Biochemist: What is the target?

Structural biologist: Large ribosomal subunit protein bL25 from Planctomycetota, or possibly one domain of it.

Biochemist: The target sequence is: MSKQELILKAQTRSERGKKSNAKLRKQGSIPAIIYGHKKEPQALVLNEHDFIEVLHYGKKLMDIVVDGKPDKFLLKEIQYDHLGKKMIHVDFVRVDLSEKVTVTVPLVFKGTAVGTTEGGVTEEHLDSIEIECLVTEIPESIDVSIKGLKIGEFMHVKDIVIPAGMKLVTDPELLLIACKEPVEMVEPSPEEAALEPTSPEVITERKPKEGEEDEEAAKK

The starting minibinder, 67 residues long, is: SEYEEEIERLEEELESLWDEYEDLIEYMASGGLDGDEQEEAEEEMDKLHRKMREVRFEIRRVARRLQ

Modelled complex:
């Protein structure tokens, strides 16, 4: 097995326009672009199957042979169609191994929120963040433990543990994930109604909001 | 439903962002950009990527409410 299975081959393309790109995609290719380092952008064509194989290695720093010239490029973004299934365009940026870059890294929520086991529903508000780090130290993902997340609790971007030497670019005040009670359940839980037949402490102990309106809201 | 209407609106926004993204790619691929023009285009590309990620995520979030 040659190392070429780990090396992505690409060719510069001169064809332009949406119809040309659509034809490339039908032929099993993906249009791409290389930019960065104040050099002229290069429009490329990739083989989709080969690209998928390289993606399985999980590295964003890729070895790409462009028209027979090998170099390293950073996978910046993959754009998918509206169904989220087919890759329709790929962005690469030129990088130096000694420079810092801003990349989007997926989040992996570890564990099951305590609130979920008690009938709550987790609501993710972000599934990725942007960080600035050395090209050689780009993580494949960032783990976020949600085991302690109770109903009514929130986690924010600033609560994420960022590896040393990396800078958070995403606004740290953004909401990351919350555990909430279901607002529009199709079938309200009969156990919830049974659990509160005479015990008003959940709703009544909390002073009814705005008076009589609490009864109307609770019935929903 | 309100959720289905919101998803349609978000999908239209995503399609509009995709059109902007394709136009920007063709602009960059056309060649002849000077360093300032290229840097500006790259910044716009980053903004488009962020907007598209936000819209895709919001579509998924709203879709979960239909379950």
């Amino acid at each position: 097995m040659s190392k070429q299975e780990l090396i992505l081959k690409a060719q510069t393309r001169s064809e332009r326009g949406k119809k040309s790109n659509a034809k490339l995609r039908k032929q099993g290719s993906i249009p791409a672009i290389i930019y960065g380092h104040k050099k002229e952008p290069q429009a490329l064509v990739l083989n989709e199957h080969d690209f998928i194989e390289v993606l399985h290695y999980g590295k964003k720093l890729m070895d790409i042979v462009v028209d027979g010239k090998p170099d390293k490029f950073l996978l910046k973004e993959i754009q998918y169609d509206h169904l989220g299934k087919k890759m329709i365009h790929v962005d690469f940026v030129r990088v130096d191994l000694s420079e810092k870059v801003t990349v989007t890294v997926p989040l992996v929520f570890k564990g099951t929120a305590v609130g979920t086991t008690e009938g709550g529903v987790t609501e993710e508000h972000l599934d990725s963040i942007e960080i600035e780090c050395l090209v050689t130290e780009i993580p494949e993902s960032i783990d976020v433990s949600i085991k302690g997340l109770k109903i009514g609790e929130f986690m924010h971007v600033k609560d994420i543990v960022i590896p040393a030497g990396m800078k958070l670019v995403t606004d740290p005040e953004l909401l990351l994930i919350a555990c909430k009670e279901p607002v529009e359940m199709v079938e309200p839980s009969p156990e919830e109604a049974a659990l509160e037949p005479t015990s008003p402490e959940v709703i009544t102990e909390r002073k009814p909001k705005e008076g009589e309106e609490d009864e109307e809201a609770a019935k929903k | 439903s309100e959720y289905e209407e919101e998803i349609e609106r978000l999908e239209e926004e995503l399609e509009s962002l995709w059109d902007e993204y394709e136009d920007l790619i063709e602009y960059m691929a056309s060649g002849g950009l000077d360093g300032d023009e290229q840097e500006e285009a790259e910044e716009e590309m980053d903004k488009l990527h962020r907007k598209m990620r936000e819209v895709r995520f919001e579509i998924r979030r709203v879709a979960r409410r239909l379950q």

Where does it sit?

Structural biologist: Its two helices lie across target strands carrying I33, Y35, Q79, H89 and D91. Helix 1 also meets the target's basic R16, K18 and R25, while helix 2 reaches its acidic E123, E124, D127 and E130. All structures and outcomes here are computed, not measured, so real binding may differ.

Biochemist: In the first round, what does the binder mutation E26Y do to the strength of the complex?

Structural biologist: It is predicted to weaken it. On helix 1, E26 forms a salt bridge with target R16, whereas tyrosine only rests against that arginine. A bulky, neutral ring may suit this basic patch less well than an acid.

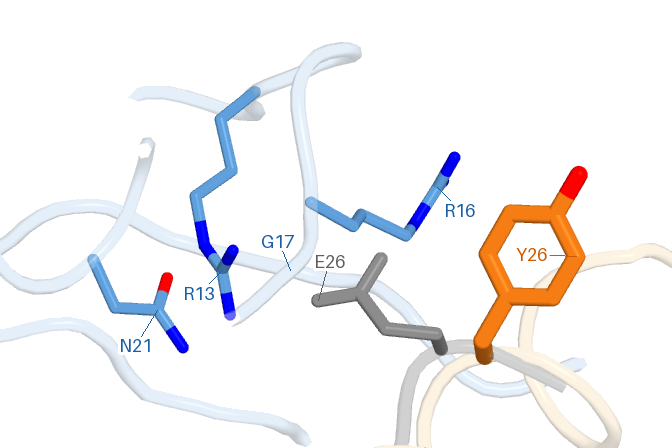
E26Y near target R13, R16, G17 and N21, with the old side chain gray, the new one orange and target residues blue. The close-ups each come from a single predicted structure, whose polar contacts are dashed; the text goes by what most predictions agree on, which may be fewer bonds.

Biochemist: Would the binder bind better or worse after G32K?

Structural biologist: Neither, it is expected to be similar. This loop glycine makes a backbone hydrogen bond to target E40, and lysine finds no lasting partner, so that bond seems dispensable.

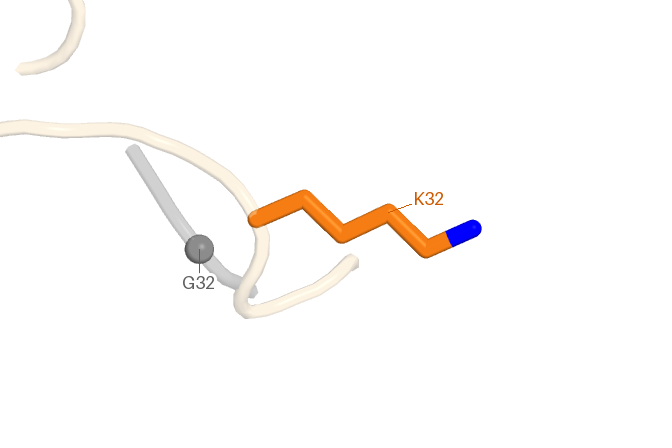
G32K, with the old binder laid onto the new pose and no target residue near enough to draw.

Biochemist: Does Y21E+I25L weaken or strengthen the grip?

Structural biologist: It weakens it greatly in the prediction. Y21, on helix 1, lies against target Q79, H89 and D91 and hydrogen bonds to H89 and D91. Glutamate gives that up and puts a negative charge beside D91. Leucine preserves I25's contacts with target I33 and H89, so I suspect position 21, although the mutations come together.

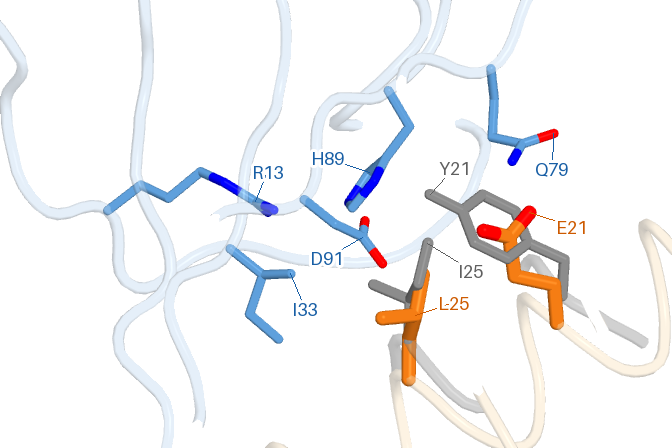
Y21E+I25L near target I33, Q79, H89 and D91.

Biochemist: What does D19E+Y21F do to the complex?

Structural biologist: It comes out weaker in the model. Phenylalanine still touches target Q79 and H89 but lacks the hydroxyl for hydrogen bonding. Nearby on helix 1, D19's salt bridge with target K18 dwindles to a glancing contact. Either loss could matter.

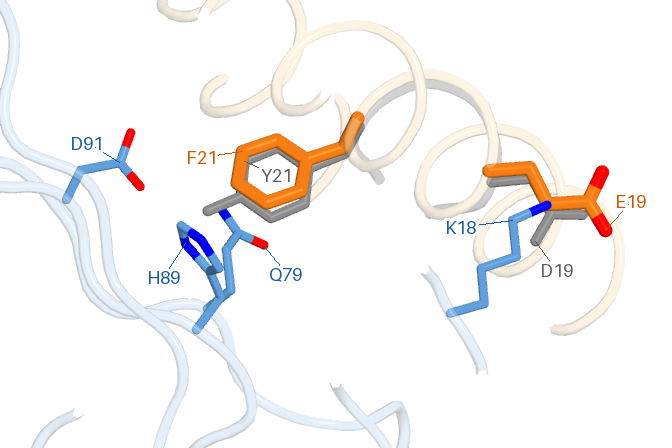
D19E+Y21F near target K18, Q79, H89 and D91.

Biochemist: Is binding better or worse after A29L?

Structural biologist: Better, by the prediction. Alanine, late in helix 1, hardly reaches target I33 and A43. Leucine settles against them and against target R16, P41 and Q42. Filling this partly nonpolar patch probably outweighs losses elsewhere, including binder E22's salt bridge to target R25. A29L joins the baseline, the best design so far, on which each round builds.

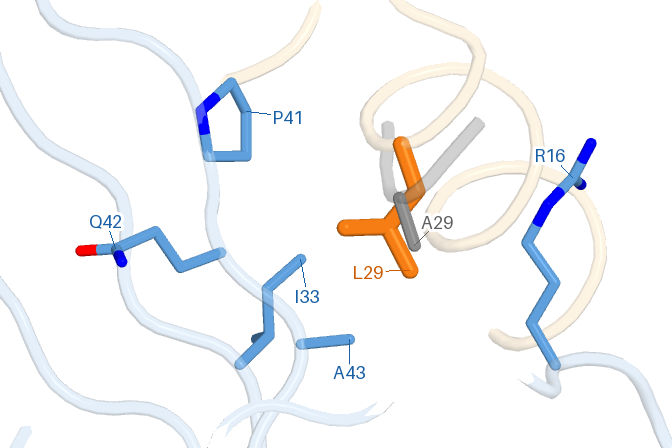
A29L among target R16, I33, P41, Q42 and A43.

Biochemist: Does I25N+G31R loosen or tighten the grip?

Structural biologist: Neither, the modelled grip is essentially unchanged. Asparagine replaces nonpolar contact with a hydrogen bond to target H89, and the loop arginine pairs with target E40, which glycine only grazes. These polar bonds may merely repay the cost of displacing water. The baseline stays.

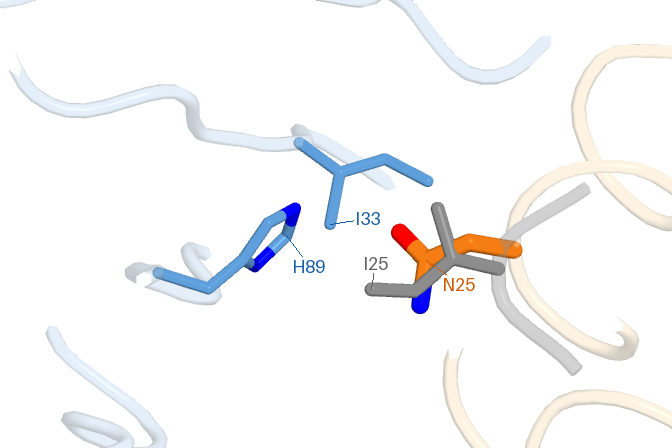
I25N beside target I33 and H89.

Biochemist: How does E42S affect the strength of the complex?

Structural biologist: Nothing notable is predicted. On helix 2, serine stays against target Y35 but loses glutamate's hydrogen bond to the backbone of target G36. New contacts with target K38, including a salt bridge from binder D36, may compensate.

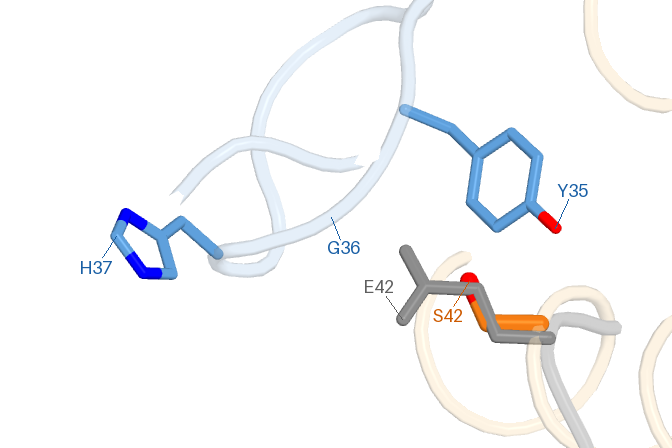
E42S near target Y35, G36 and H37.

Biochemist: Would it bind better or worse with L29F+R61N?

Structural biologist: About equally, the model suggests. Phenylalanine covers the same target patch as leucine, so the extra bulk seems to add little. Position 61, on helix 2, only skims the target as either arginine or asparagine.

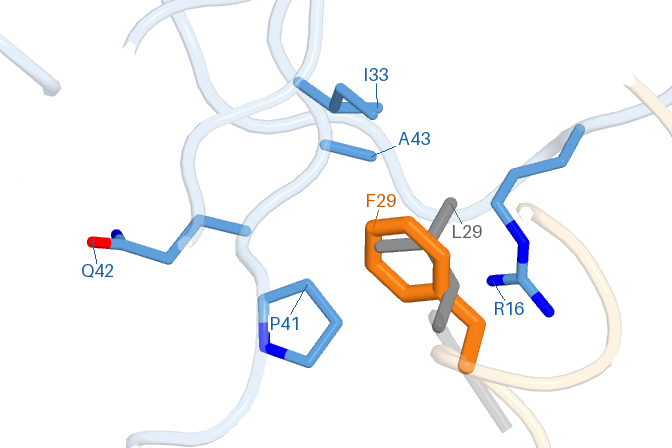
L29F among target R16, I33, P41, Q42 and A43.

Biochemist: Does E26W+D46W weaken or strengthen the hold?

Structural biologist: It weakens the predicted hold. E26 loses its salt bridge to target R16 and its hydrogen bond to the backbone of target G17, while D46, on helix 2, loses its salt bridge to target K76. The tryptophans lean on the same basic residues, presumably a poor substitute for opposite charge, though their separate effects are unknown.

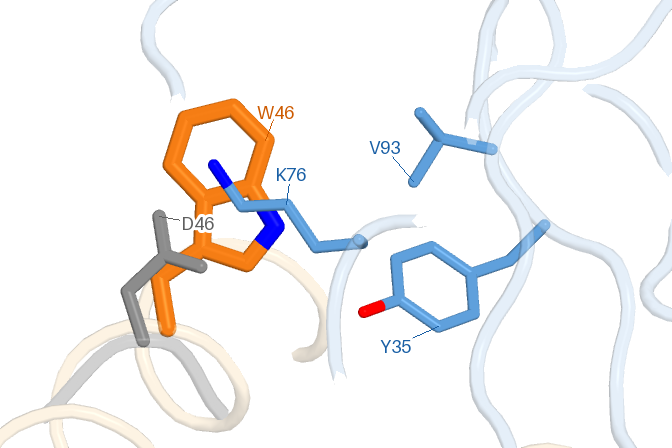
D46W near target Y35, K76 and V93.

Biochemist: What does R61Q do to the complex?

Structural biologist: Little, in the model. Arginine only brushes target E123, E124 and H125 in this baseline, and glutamine brushes E124, so there appears to be little at stake.

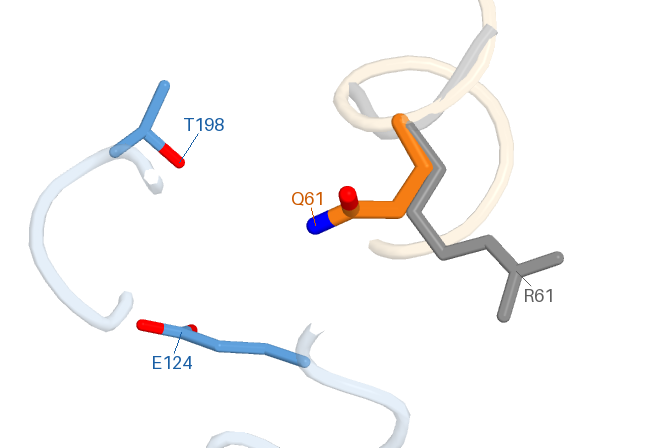
R61Q near target E124 and T198, with the old binder laid onto the new pose.

Biochemist: Better or worse after L29M+R50L?

Structural biologist: Worse, according to the prediction. Methionine keeps most of leucine's patch but misses target A43. On helix 2, R50 lies along target E130 and forms a salt bridge with it, whereas leucine makes no stable contact. The lost charge pair is a plausible cause, but methionine may contribute.

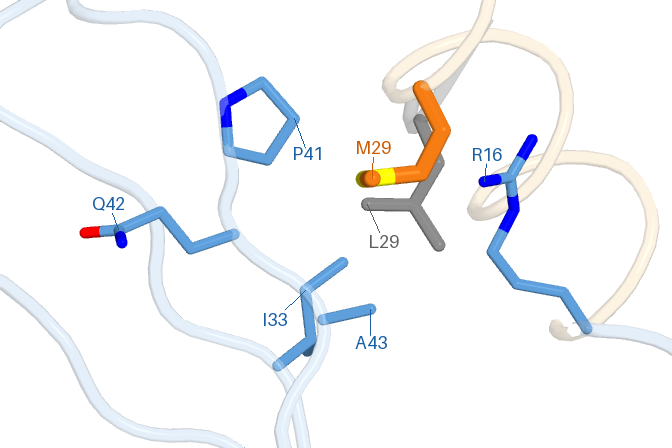
L29M among target R16, I33, P41, Q42 and A43.

Biochemist: Does F57R+R60Y loosen or tighten the grip?

Structural biologist: Neither, the computed grip is similar. F57, on helix 2, spreads over target E124 through D127. Arginine there touches target L126, hydrogen bonds to S128 and forms a salt bridge with D127. Tyrosine at binder position 60 drops R60's bridge to that same aspartate, so one arginine may be standing in for the other.

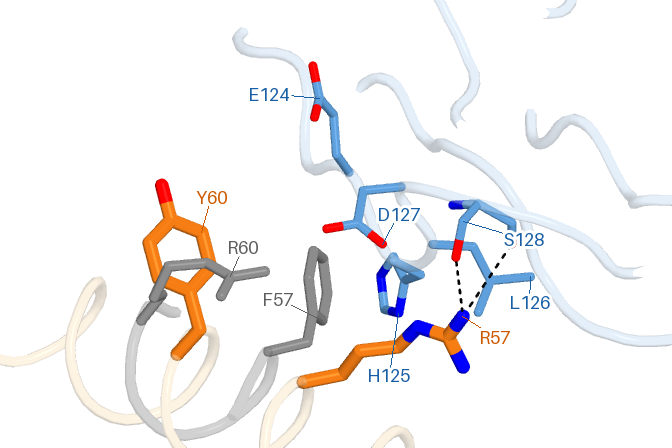
F57R+R60Y near target E124, H125, L126, D127 and S128.

Biochemist: What does E26D do to the strength of the complex?

Structural biologist: Nothing notable is expected. The shorter acid loses both the salt bridge to target R16 and the hydrogen bond to target G17. That suggests the earlier aromatic trouble here reflects bulk or lost negative charge more than any particular bond.

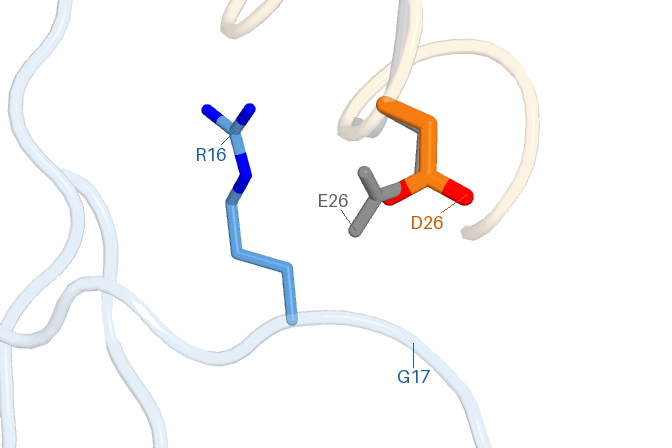
E26D beside target R16 and G17.

Biochemist: Would E26D+R61Q bind better or worse?

Structural biologist: Neither, predicted binding stays close to the baseline. Aspartate now has no persistent target contact, and glutamine just grazes target E124. The pair behaves like each mutation alone, and neither is kept.

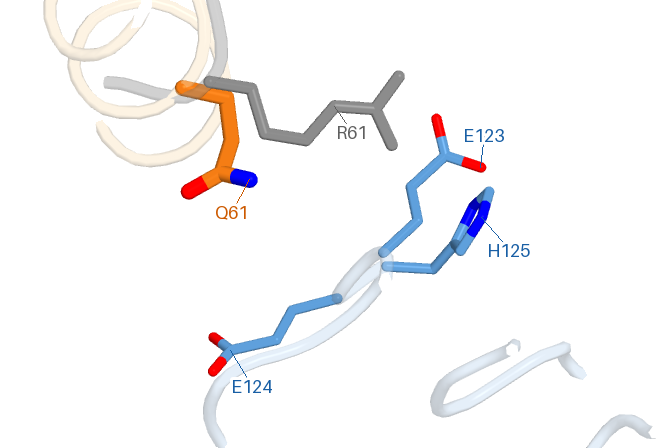
R61Q near target E123, E124 and H125.

Biochemist: Does H49Y weaken or strengthen the grip?

Structural biologist: The modelled grip hardly changes. H49, midway along helix 2, touches target E77 and hydrogen bonds to Q79 and D91. Tyrosine keeps the target E77 and D91 contacts, bonds to Y35 instead of Q79 and reaches K76. Some packing elsewhere is lost, and it looks like an even exchange.

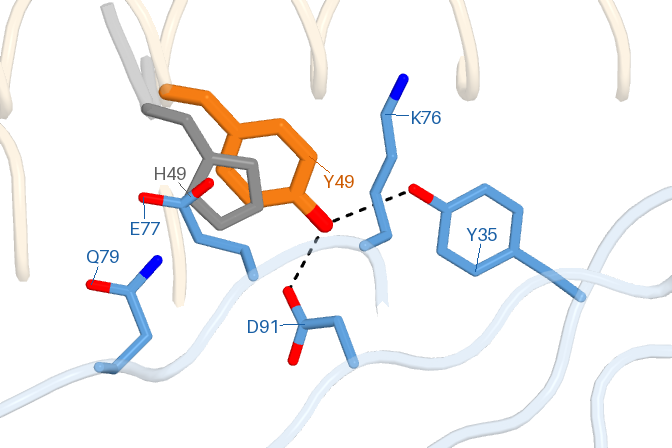
H49Y among target Y35, K76, E77, Q79 and D91.

Biochemist: What does W18M+R60V do to the complex?

Structural biologist: It is predicted to strengthen it, and both mutations enter the baseline. W18, on helix 1, sits against target Q79, I88 and H89, whereas methionine meets the target loop at D81 and H82. Valine gives up R60's salt bridge to target D127. Meanwhile binder E22 regains its bridge to target R25, and binder H49 rests against target Q79 again. Perhaps the flexible methionine lets the helices seat better, but neither mutation is tested alone.

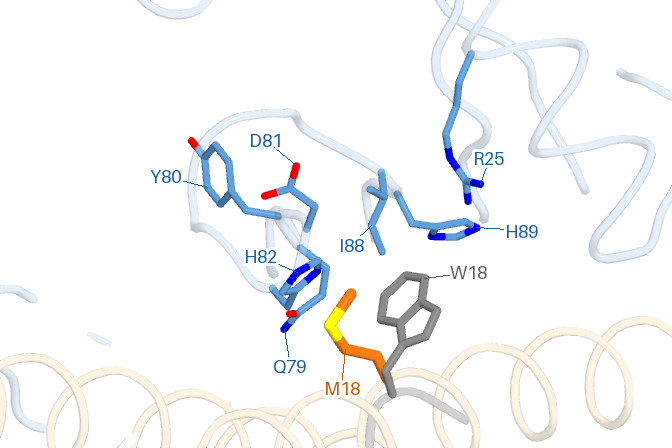
W18M near target Q79, D81, H82, I88 and H89.

Biochemist: Is binding better or worse with I25V+Q38M?

Structural biologist: It is expected to be similar. Valine still touches target H89, and methionine, early in helix 2, lies against target P41 as glutamine does. Neither finds a new partner, which may be why little changes.

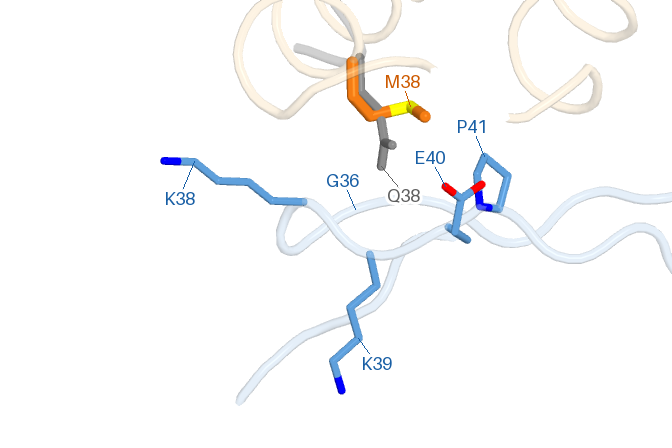
Q38M near target K38, K39, E40 and P41.

Biochemist: Does L14H loosen or tighten the hold?

Structural biologist: Neither, in the prediction. On helix 1, leucine touches target H82, and histidine adds target D81. But the pose shifts: binder M18 leaves D81, and binder R56 loses its hydrogen bonds to the backbone of target Y80 and D81. Gains and losses seem to cancel.

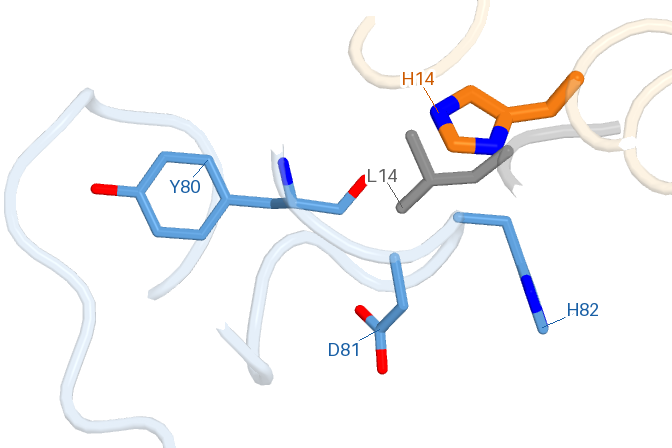
L14H beside target Y80, D81 and H82.

Biochemist: Which design is best overall?

Structural biologist: The one carrying W18M+A29L+R60V, which is predicted to bind far better than the start. Its sequence is: SEYEEEIERLEEELESLMDEYEDLIEYMLSGGLDGDEQEEAEEEMDKLHRKMREVRFEIVRVARRLQ

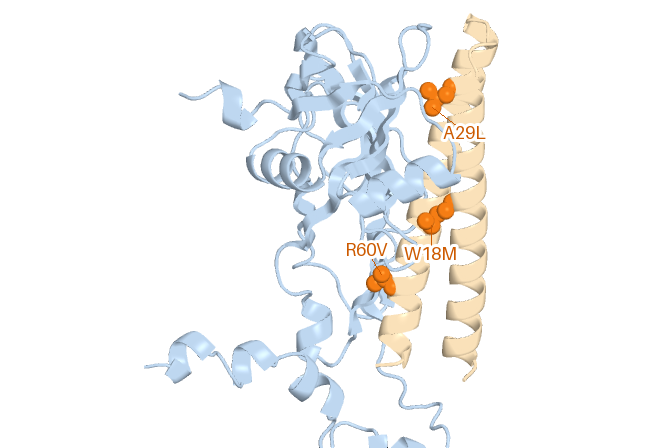
The whole final complex, with the target pale blue, the binder pale orange and the side chains of W18M+A29L+R60V as orange spheres.

Biochemist: So what does this target want from a binder?

Structural biologist: On helix 1, the predictions favor tyrosine at 21, hydrogen bonding to target H89 and D91, and a sizeable nonpolar side chain at 29, leucine or perhaps phenylalanine, over target I33, P41 and A43. They favor methionine at 18 together with valine at 60, on helix 2. Around that core they favor complementary charges: acids at 26 and 46 near target R16 and K76, and arginine at 50 facing target E130, though the evidence for 46 and 50 comes from paired mutations. Position 49 accepts histidine or tyrosine, both bonding to target D91. Binder R53 and R56 also make polar contacts but are never varied.

Biochemist: And what should be avoided?

Structural biologist: The predictions argue against an aromatic ring at 26 and, from paired mutations, against removing the hydroxyl at 21 or, above all, putting an acid there. Binder positions 32, 42 and 61 tolerate the changes tried, and simply adding a hydrogen bond or salt bridge does not reliably improve predicted binding.